Researcher: The target is a NERD domain-containing protein from a Thermoprotei archaeon, possibly just one domain of it: MEINEFAEKVGVDLNSILETVEIYGFETKKGCVYLKDRRKVIFNLLNKGFDLEDILRYFDWRDLEDICAAFLTINGFYTMRNLRFKVHNKRYEIDVIGIKDEKLLLIDCKKWKRMSNSMLKNAVKKQFERSKAFSEVLDTIKIQIAYDRVILIPAIVTMLPGDLVFYNSVPIIPITKFKNFLHDFENILDSLNSIEVKLRRLFESEAGFEA

The starting binder is a nanobody: QVQLQESGGGLVQAGGSLRLSCAASGNISSFYRIGWYRQAPGKERELVASIYSSGDTDYADSVKGRFTISRDNAKNTVYLQMNSLKPEDTAVYYCAAQKPGIYIGVSREEETYQYWGQGTQVTVSS

Computed backbone of the complex, before any changes:
């Protein structure tokens, strides 16, 4: 994209655009603007309130995990990506994890160009399976947890909207509605299929239990 | 923002008792865990006793049966009752408070405590 065209689209003058380009993670060559750090650009544009549809014109389905992670971070979640683990010699990977207080959103990102309800139902089943497996090893990974219990919340994020928005009380959220989901999910938490993991065993004094 | 102040240290003969206090400037019920640590000269800081928000307690093996941790939420104070003191208990005793949280990338548990007192000296003579 020509640098003058970029300046018009972002609404800044040419002198400010050079500072914006470098800060946002772009680079300039021969009067054109190029992506240098895709993750940094996605985060900065979303954090500044640029419209997702305009961002998606220059980013595509490959960026869904990065867009999802950016929304989580902007909304105060600690974010992890591509977490790999083993349970009973079976390997698992969770695409994106958002952590806020004692709650862990466990997100599977589906970049499908075409979706069926059958594909979404299978994705939900597999994400719930991954989440149950993760609950078995949460205390064995190198994370220090200062809660007596945590809540795991499996979810599916899709690139495109569809008709199925829940299956087995696991939410299926198009990326265009993900920001609103993050704002509201604590209000509907009782309606979501979640996994409670108790982390503390009895540190209590034994003195009172025999009575 | 929360300040912790230890008191009650001093010189005591072996077999004696001391009661340490840790007064907090804020609401201690907001913490997940409050602990007493000690550090003898030339040694690493070690956990002595902990009290959790649930009321559960935990003790190092070296002090079990001799030390008791307790708290008074109305006074925002945590206590360490130390009985049957030994010369080996000689150390600076620190109060520390840990917020609820998930801590990533830490190698030692003491790195997960946000607030530390300045310490109080306990000296046990033989």
């Amino acid at each position: 994209m020509e640098i003058n065209e970029f300046a018009e689209k972002v609404g800044v003058d040419l002198n400010s655009i050079l500072e914006t380009v470098e800060i946002y993670g772009f680079e300039t060559k021969k009067g054109c603007v190029y992506l240098k750090d895709r993750r940094k650009v996605i985060f900065n544009l979303l954090n500044k309130g640029f419209d997702l549809e305009d961002i998606l014109r220059y980013f595509d389905w490959r960026d869904l995990e990065d867009i999802c992670a950016a929304f989580l971070t902007i909304n105060g979640f600690y974010t992890m990506r591509n977490l790999r683990f083993k349970v009973h010699n079976k390997r698992y990977e969770i695409d994106v994890i958002g952590i806020k207080d004692e709650k862990l959103l466990l997100i599977d990102c589906k970049k499908w160009k075409r979706m069926s309800n059958s594909m979404l139902k299978n994705a939900v089943k597999k994400q719930f399976e991954r989440s149950k497996a993760f609950s078995e090893v949460l205390d064995t990974i190198k994370i220090q947890i200062a809660y007596d219990r945590v809540i795991l919340i499996p979810a599916i994020v899709t690139m495109l909207p569809g008709d199925l928005v829940f299956y087995n009380s696991v939410p299926i959220i198009p990326i265009t509605k993900f920001k609103n989901f993050l704002h509201d999910f604590e209000n509907i938490l009782d309606s979501l299929n979640s996994i409670e993991v108790k982390l503390r065993r009895l540190f209590e004094s034994e003195a009172g239990f025999e009575a | 923002q929360v300040q912790l102040q230890e008191s009650g240290g001093g010189l005591v003969q072996a077999g004696g008792s001391l009661r340490l206090s840790c007064a907090a400037s804020g609401n201690i019920s907001s913490f997940y865990r409050i602990g007493w640590y000690r550090q003898a000269p030339g040694k690493e800081r070690e956990l002595v006793a902990s009290i959790y928000s649930s009321g559960d307690t935990d003790y190092a093996d070296s002090v079990k049966g001799r030390f008791t941790i307790s708290r008074d939420n109305a006074k925002n104070t945590v206590y360490l009752q130390m009985n049957s003191l030994k010369p080996e208990d000689t150390a600076v005793y620190y109060c520390a408070a840990q917020k609820p949280g998930i801590y990533i990338g830490v190698s030692r548990e003491e790195e997960t405590y946000q607030y530390w007192g300045q310490g109080t000296q306990v000296t046990v003579s033989s």

Where does it sit?

Modeller: Every structure and binding effect here is computed from models of the complex, not measured. Numbering is sequential along each chain, with no antibody scheme.

In the binder's CDR3, G101 and Y103 form backbone hydrogen bonds with a target strand at A146 and Q144, while I102 and I104 rest against hydrophobic side chains. Y32 in CDR1 meets target A146, Y147 and D148, and Y52 and D56 in CDR2 engage target R200.

Researcher: If K99S were made in CDR3, would binding suffer?

Modeller: Yes, predicted binding suffers greatly. Lysine and serine both only graze target A146, so the direct contacts don't explain it. The binder shifts, moving its Y52 and D56 from target R200 to R201 and bringing its D58 near the like-charged target E204, which may contribute.

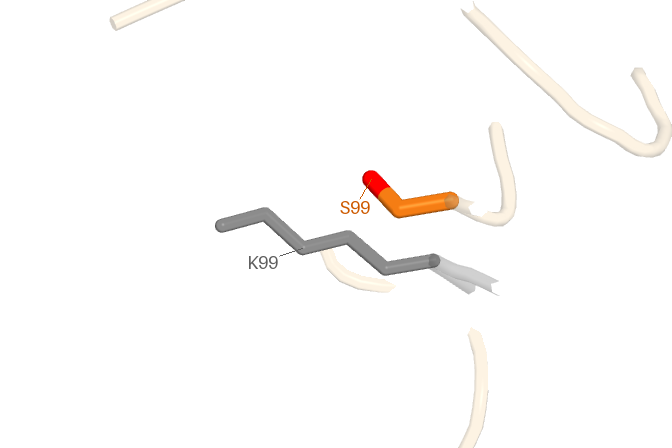
K99S is shown with no target residue near enough to draw; close-ups have the old side chain in gray, the new in orange and target residues in blue. These views use one predicted model apiece and draw its polar contacts as dashes; the discussion ignores those that don't recur across predictions.

Researcher: Would the CDR3 variant I102W outcompete the running best?

Modeller: Plausibly not; they look evenly matched in the predictions. Isoleucine lies against target I99, L104, I145 and Y147. Tryptophan keeps these and adds target I143, V150 and a hydrogen bond to the D101 backbone. The binder also shifts toward target R201 and F203, losing its R200 contacts and Y32's hydrogen bond, so gains and losses may cancel. I102 stays.

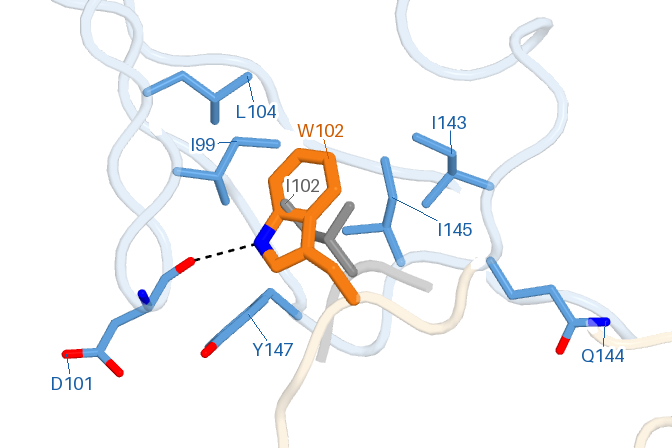
I102W is shown among target I99, D101, L104, I143, I145 and Y147.

Researcher: If P100G went into CDR3, would the complex be more or less stable?

Modeller: Far less stable, by prediction. Proline rests on target Y147, and the glycine variant has no reliable placement. Losing the ring probably both removes that packing and loosens the loop beside its strand pairing.

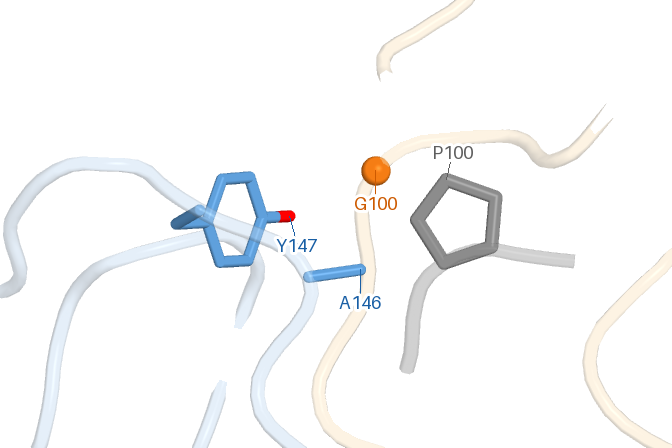
P100G is shown beside target A146 and Y147.

Researcher: Would binding suffer with Y32V in CDR1 and D56S in CDR2?

Modeller: Yes, modelled binding falls sharply, and the pose becomes uncertain. The pair removes a ring lying on target A146 and Y147, its hydrogen bond to D148, and a salt bridge to R200. This step alone cannot divide the blame.

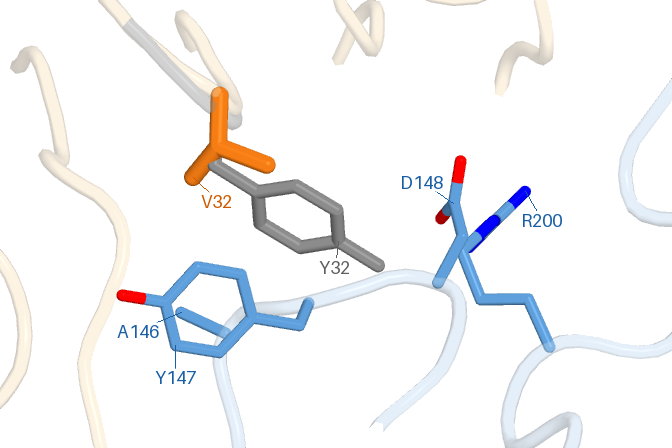
Y32V is laid onto the earlier pose, near target A146, Y147, D148 and R200.

Researcher: Would a variant with Y103Q and G105Y in CDR3 outcompete the running best?

Modeller: No, it is predicted to lose heavily. Binder Y103 covers target A146, while G105 only brushes target K142. The variant finds no convincing pose, perhaps because one ring is lost, or because another is added where the loop needs glycine's small size.

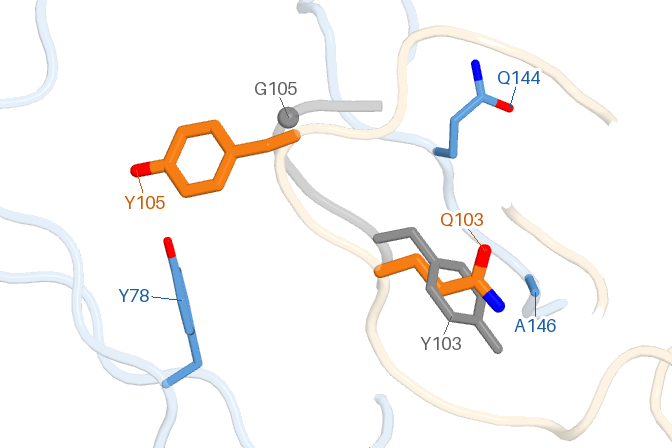
Y103Q and G105Y are laid onto the earlier pose, near target Y78, Q144 and A146.

Researcher: With Y32F, would the complex be more or less stable?

Modeller: About equally stable in the models. Phenylalanine cannot hydrogen-bond to target D148, but it packs there and keeps A146 and Y147. That suggests the hydroxyl is dispensable. With no gain, Y32 stays.

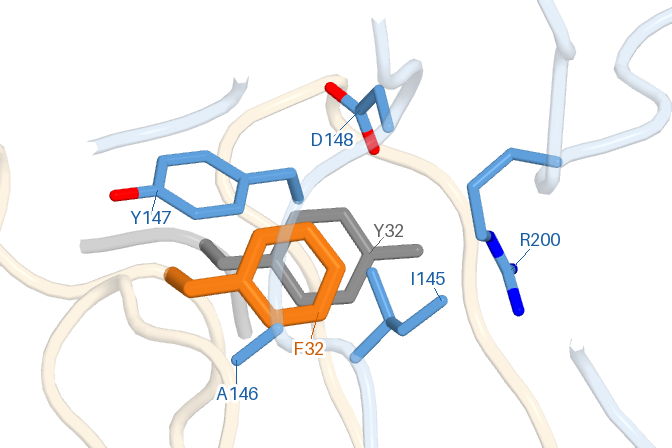
Y32F is shown against target A146, Y147 and D148.

Researcher: If Y52V were made in CDR2, would binding suffer?

Modeller: Yes, it is expected to weaken. Tyrosine lies against target R200, whereas the short valine scarcely reaches target D148. The binder shifts and D56 loses its salt bridge. New contacts with target Y147, L202 and F203 apparently don't compensate.

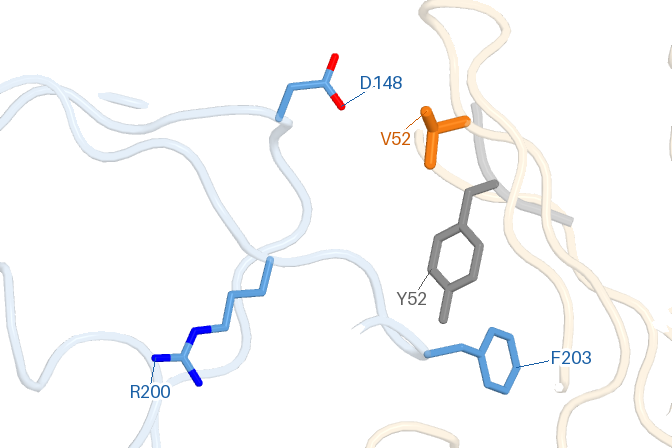
Y52V is shown with target D148, R200 and F203.

Researcher: Would Y52G, together with T112I in CDR3, outcompete the running best?

Modeller: No, the prediction puts it far behind, with no dependable pose. Glycine removes the ring that meets target R200, and isoleucine replaces a small polar residue against target Q144. Either or both could be responsible.

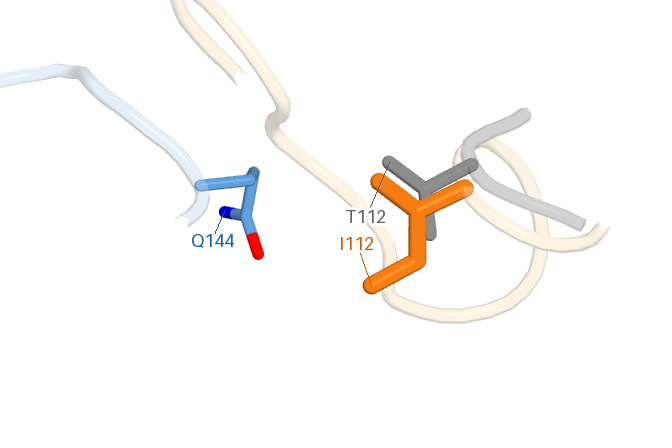
T112I is laid onto the earlier pose, beside target Q144.

Researcher: If Y52H went in, would the complex be more or less stable?

Modeller: Less stable, as computed. Histidine hydrogen-bonds to target D148 instead of resting on R200, the pose moves, and binder D56 again loses its salt bridge. Tyrosine's larger ring may offer an arginine a better surface than histidine or valine does.

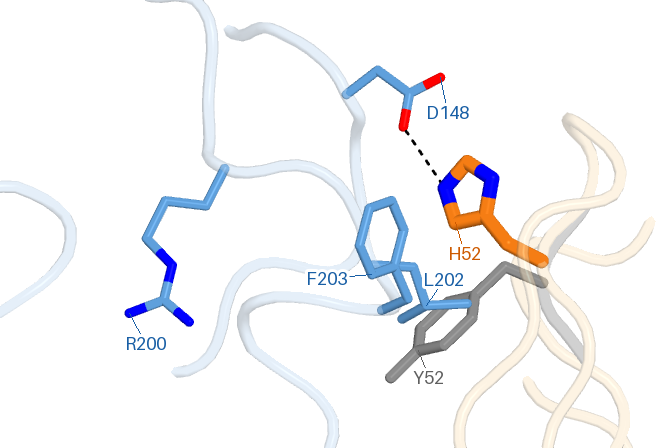
Y52H is shown with target D148, R200, L202 and F203.

Researcher: Would binding suffer with Y52M and I102P?

Modeller: Yes, the predicted loss is large, and the binder cannot be placed reliably. Methionine removes the ring beside target R200. Proline shortens a side chain in the hydrophobic patch and could distort the strand pairing on either side. Their effects aren't separated here.

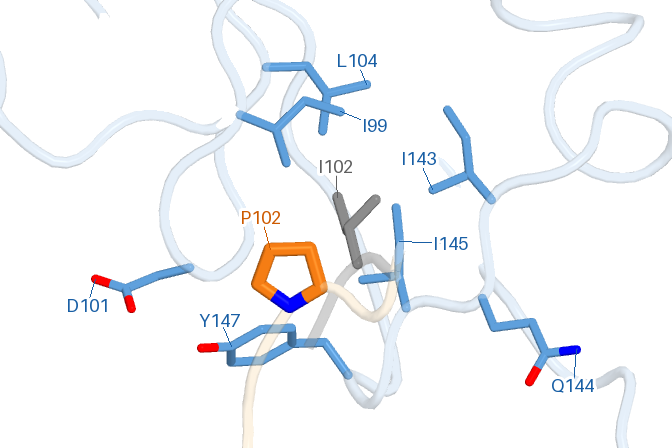
I102P is shown among target I99, L104, I145 and Y147.

Researcher: Would Y32V alone outcompete the running best?

Modeller: No, it is predicted to lose badly, again without a settled pose, so this substitution does damage even without D56S. Since phenylalanine is tolerated, the aromatic ring against target A146 and Y147 seems to be what matters. The starting design remains the running best.

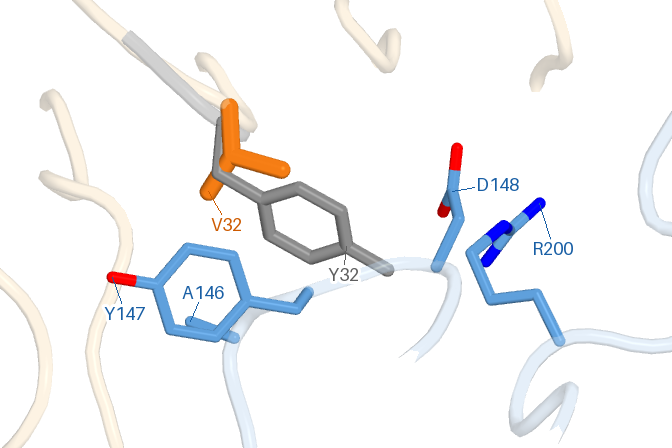
Y32V is laid onto the earlier pose, beside target A146, Y147 and D148.

Researcher: If I104A went into CDR3, would the complex be more or less stable?

Modeller: More stable in the prediction, and it becomes the running best. Isoleucine touches target Y78, M80 and I143; alanine keeps Y78 and I143. The binder resettles, with its Y52 on target R201 and its S53 and S54 hydrogen-bonding to target D148. The R200 contacts and Y32's bond to D148 go. A smaller side chain may let the whole binder seat better.

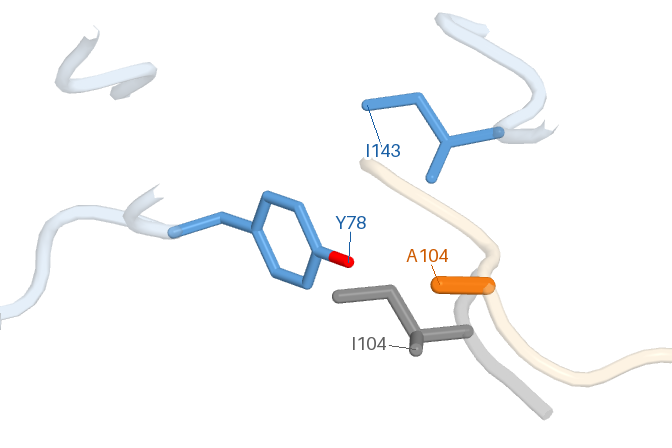
I104A is shown by target Y78 and I143, with the old binder laid onto the new pose.

Researcher: If S50I in CDR2 and V106L in CDR3 were added, would binding suffer?

Modeller: No, predicted binding actually improves, and both join I104A in the running best. In the shifted pose, neither S50 nor V106 has a lasting target contact. Now I50 reaches target F203 and L106 reaches target F209, while binder D56 gains a salt bridge to target K198. Larger nonpolar side chains plausibly suit these rings, though neither substitution can take the credit alone.

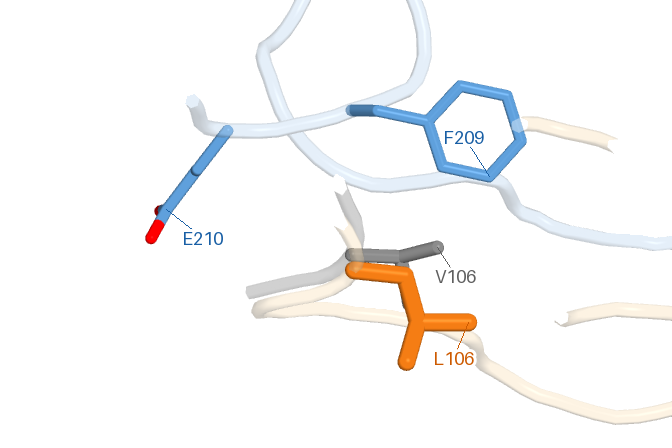
V106L is shown beside target F209 and E210.

Researcher: Would the CDR3 variant E109P outcompete the running best?

Modeller: Plausibly not; the models put them level. Glutamate leans on target F209, while proline only skims E204 and F209. That packing seems to add little, and E109 stays.

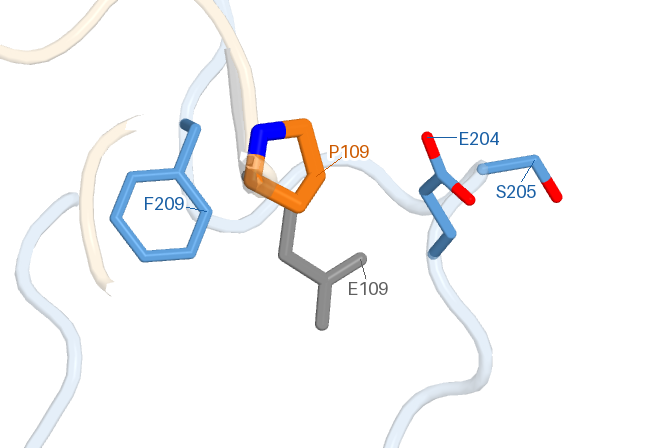
E109P is shown with target E204, S205 and F209.

Researcher: With S107R in CDR3, would the complex be more or less stable?

Modeller: It is expected to be less stable. Serine grazes target E210, but arginine finds no lasting partner despite its opposite charge. Binder D58 and A60 leave target F203, while binder E109 gains that ring and D56 pairs with target R201. This rearrangement may be the cost.

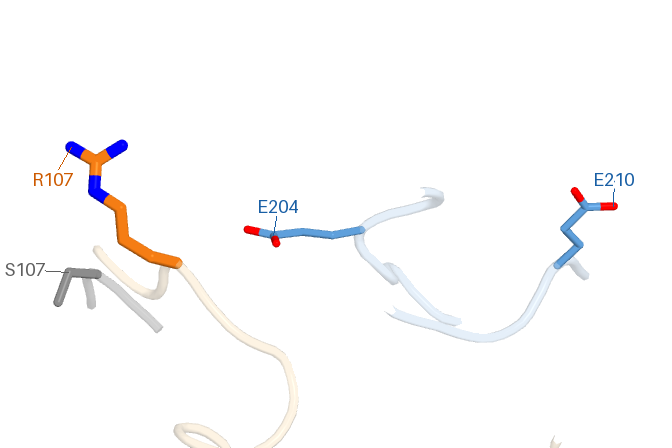
S107R is shown near target E204 and E210.

Researcher: If Y103W were made, would binding suffer?

Modeller: Yes, severely, according to the prediction. The backbone hydrogen bond to target Q144 survives, but the side chain now lies on Q144 instead of A146. Tryptophan may be too bulky to sit over that alanine as tyrosine does.

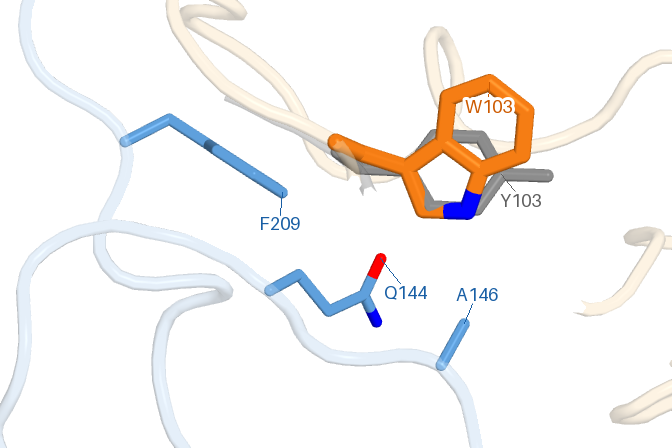
Y103W is shown with target Q144, A146 and F209.

Researcher: Would Y103I outcompete the running best?

Modeller: No, it is predicted to lose by a wide margin. Isoleucine also keeps the backbone bond and trades target A146 for Q144. In addition, binder I50 loses target F203, and A104 loses target I143. Tyrosine's particular shape seems to matter, beyond being aromatic or hydrophobic.

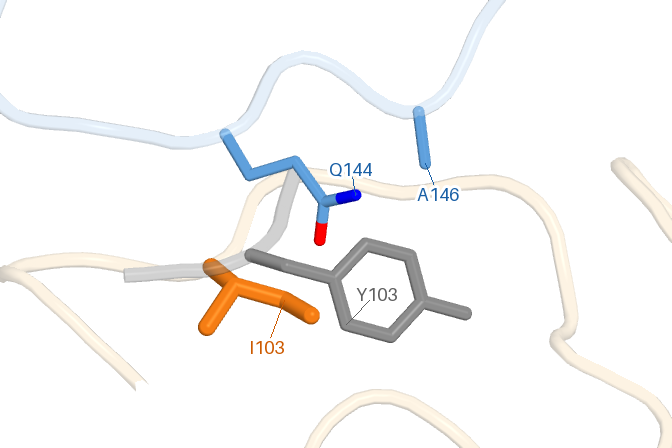
Y103I is shown beside target Q144 and A146.

Researcher: If L106W went in, would the complex be more or less stable?

Modeller: About equally stable, as modelled. Leucine sits on target F209, whereas tryptophan turns to target Q144, and binder T112 also loses F209. The new packing may offset those losses. L106 stays.

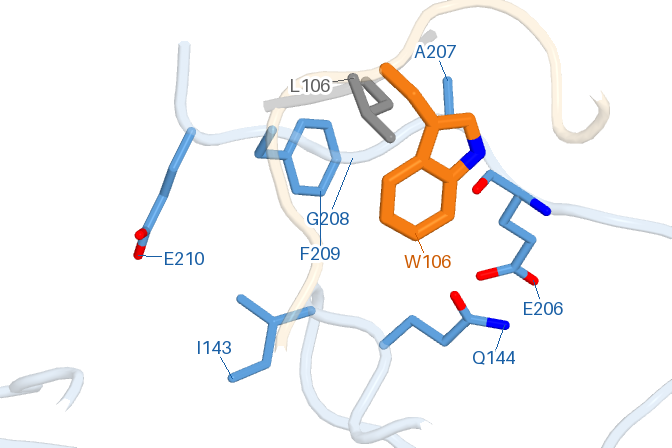
L106W is shown with target I143, Q144, F209 and E210.

Researcher: Which design comes out best overall?

Modeller: The one carrying S50I, I104A and V106L. It is predicted to bind far better than the start, with moderate confidence in its interface: QVQLQESGGGLVQAGGSLRLSCAASGNISSFYRIGWYRQAPGKERELVAIIYSSGDTDYADSVKGRFTISRDNAKNTVYLQMNSLKPEDTAVYYCAAQKPGIYAGLSREEETYQYWGQGTQVTVSS

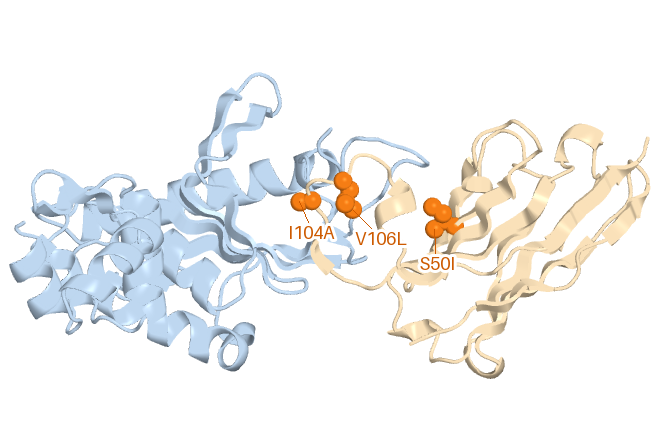
The final complex has the target in pale blue, the binder in pale orange and the side chains changed from the start as orange spheres.

Researcher: What does this target want from a binder?

Modeller: The predictions favor a CDR3 that pairs with the target strand at Q144 and A146 through the backbone of binder G101 and Y103. They favor keeping binder K99 and P100, tyrosine at 103, and a sizeable hydrophobic residue at 102 against target I99 and I145. At binder 104, small alanine beats isoleucine.

Around that core, they favor tyrosine or phenylalanine at binder 32, tyrosine at 52 beside a target arginine, and, as a pair, isoleucine at 50 and leucine at 106 facing target F203 and F209. Binder 106 also tolerates tryptophan, and 109 proline.

The changes to avoid, on these predictions, are shrinking the rings at binder 32 or 52, replacing Y103, and putting serine at 99, glycine at 100 or arginine at 107.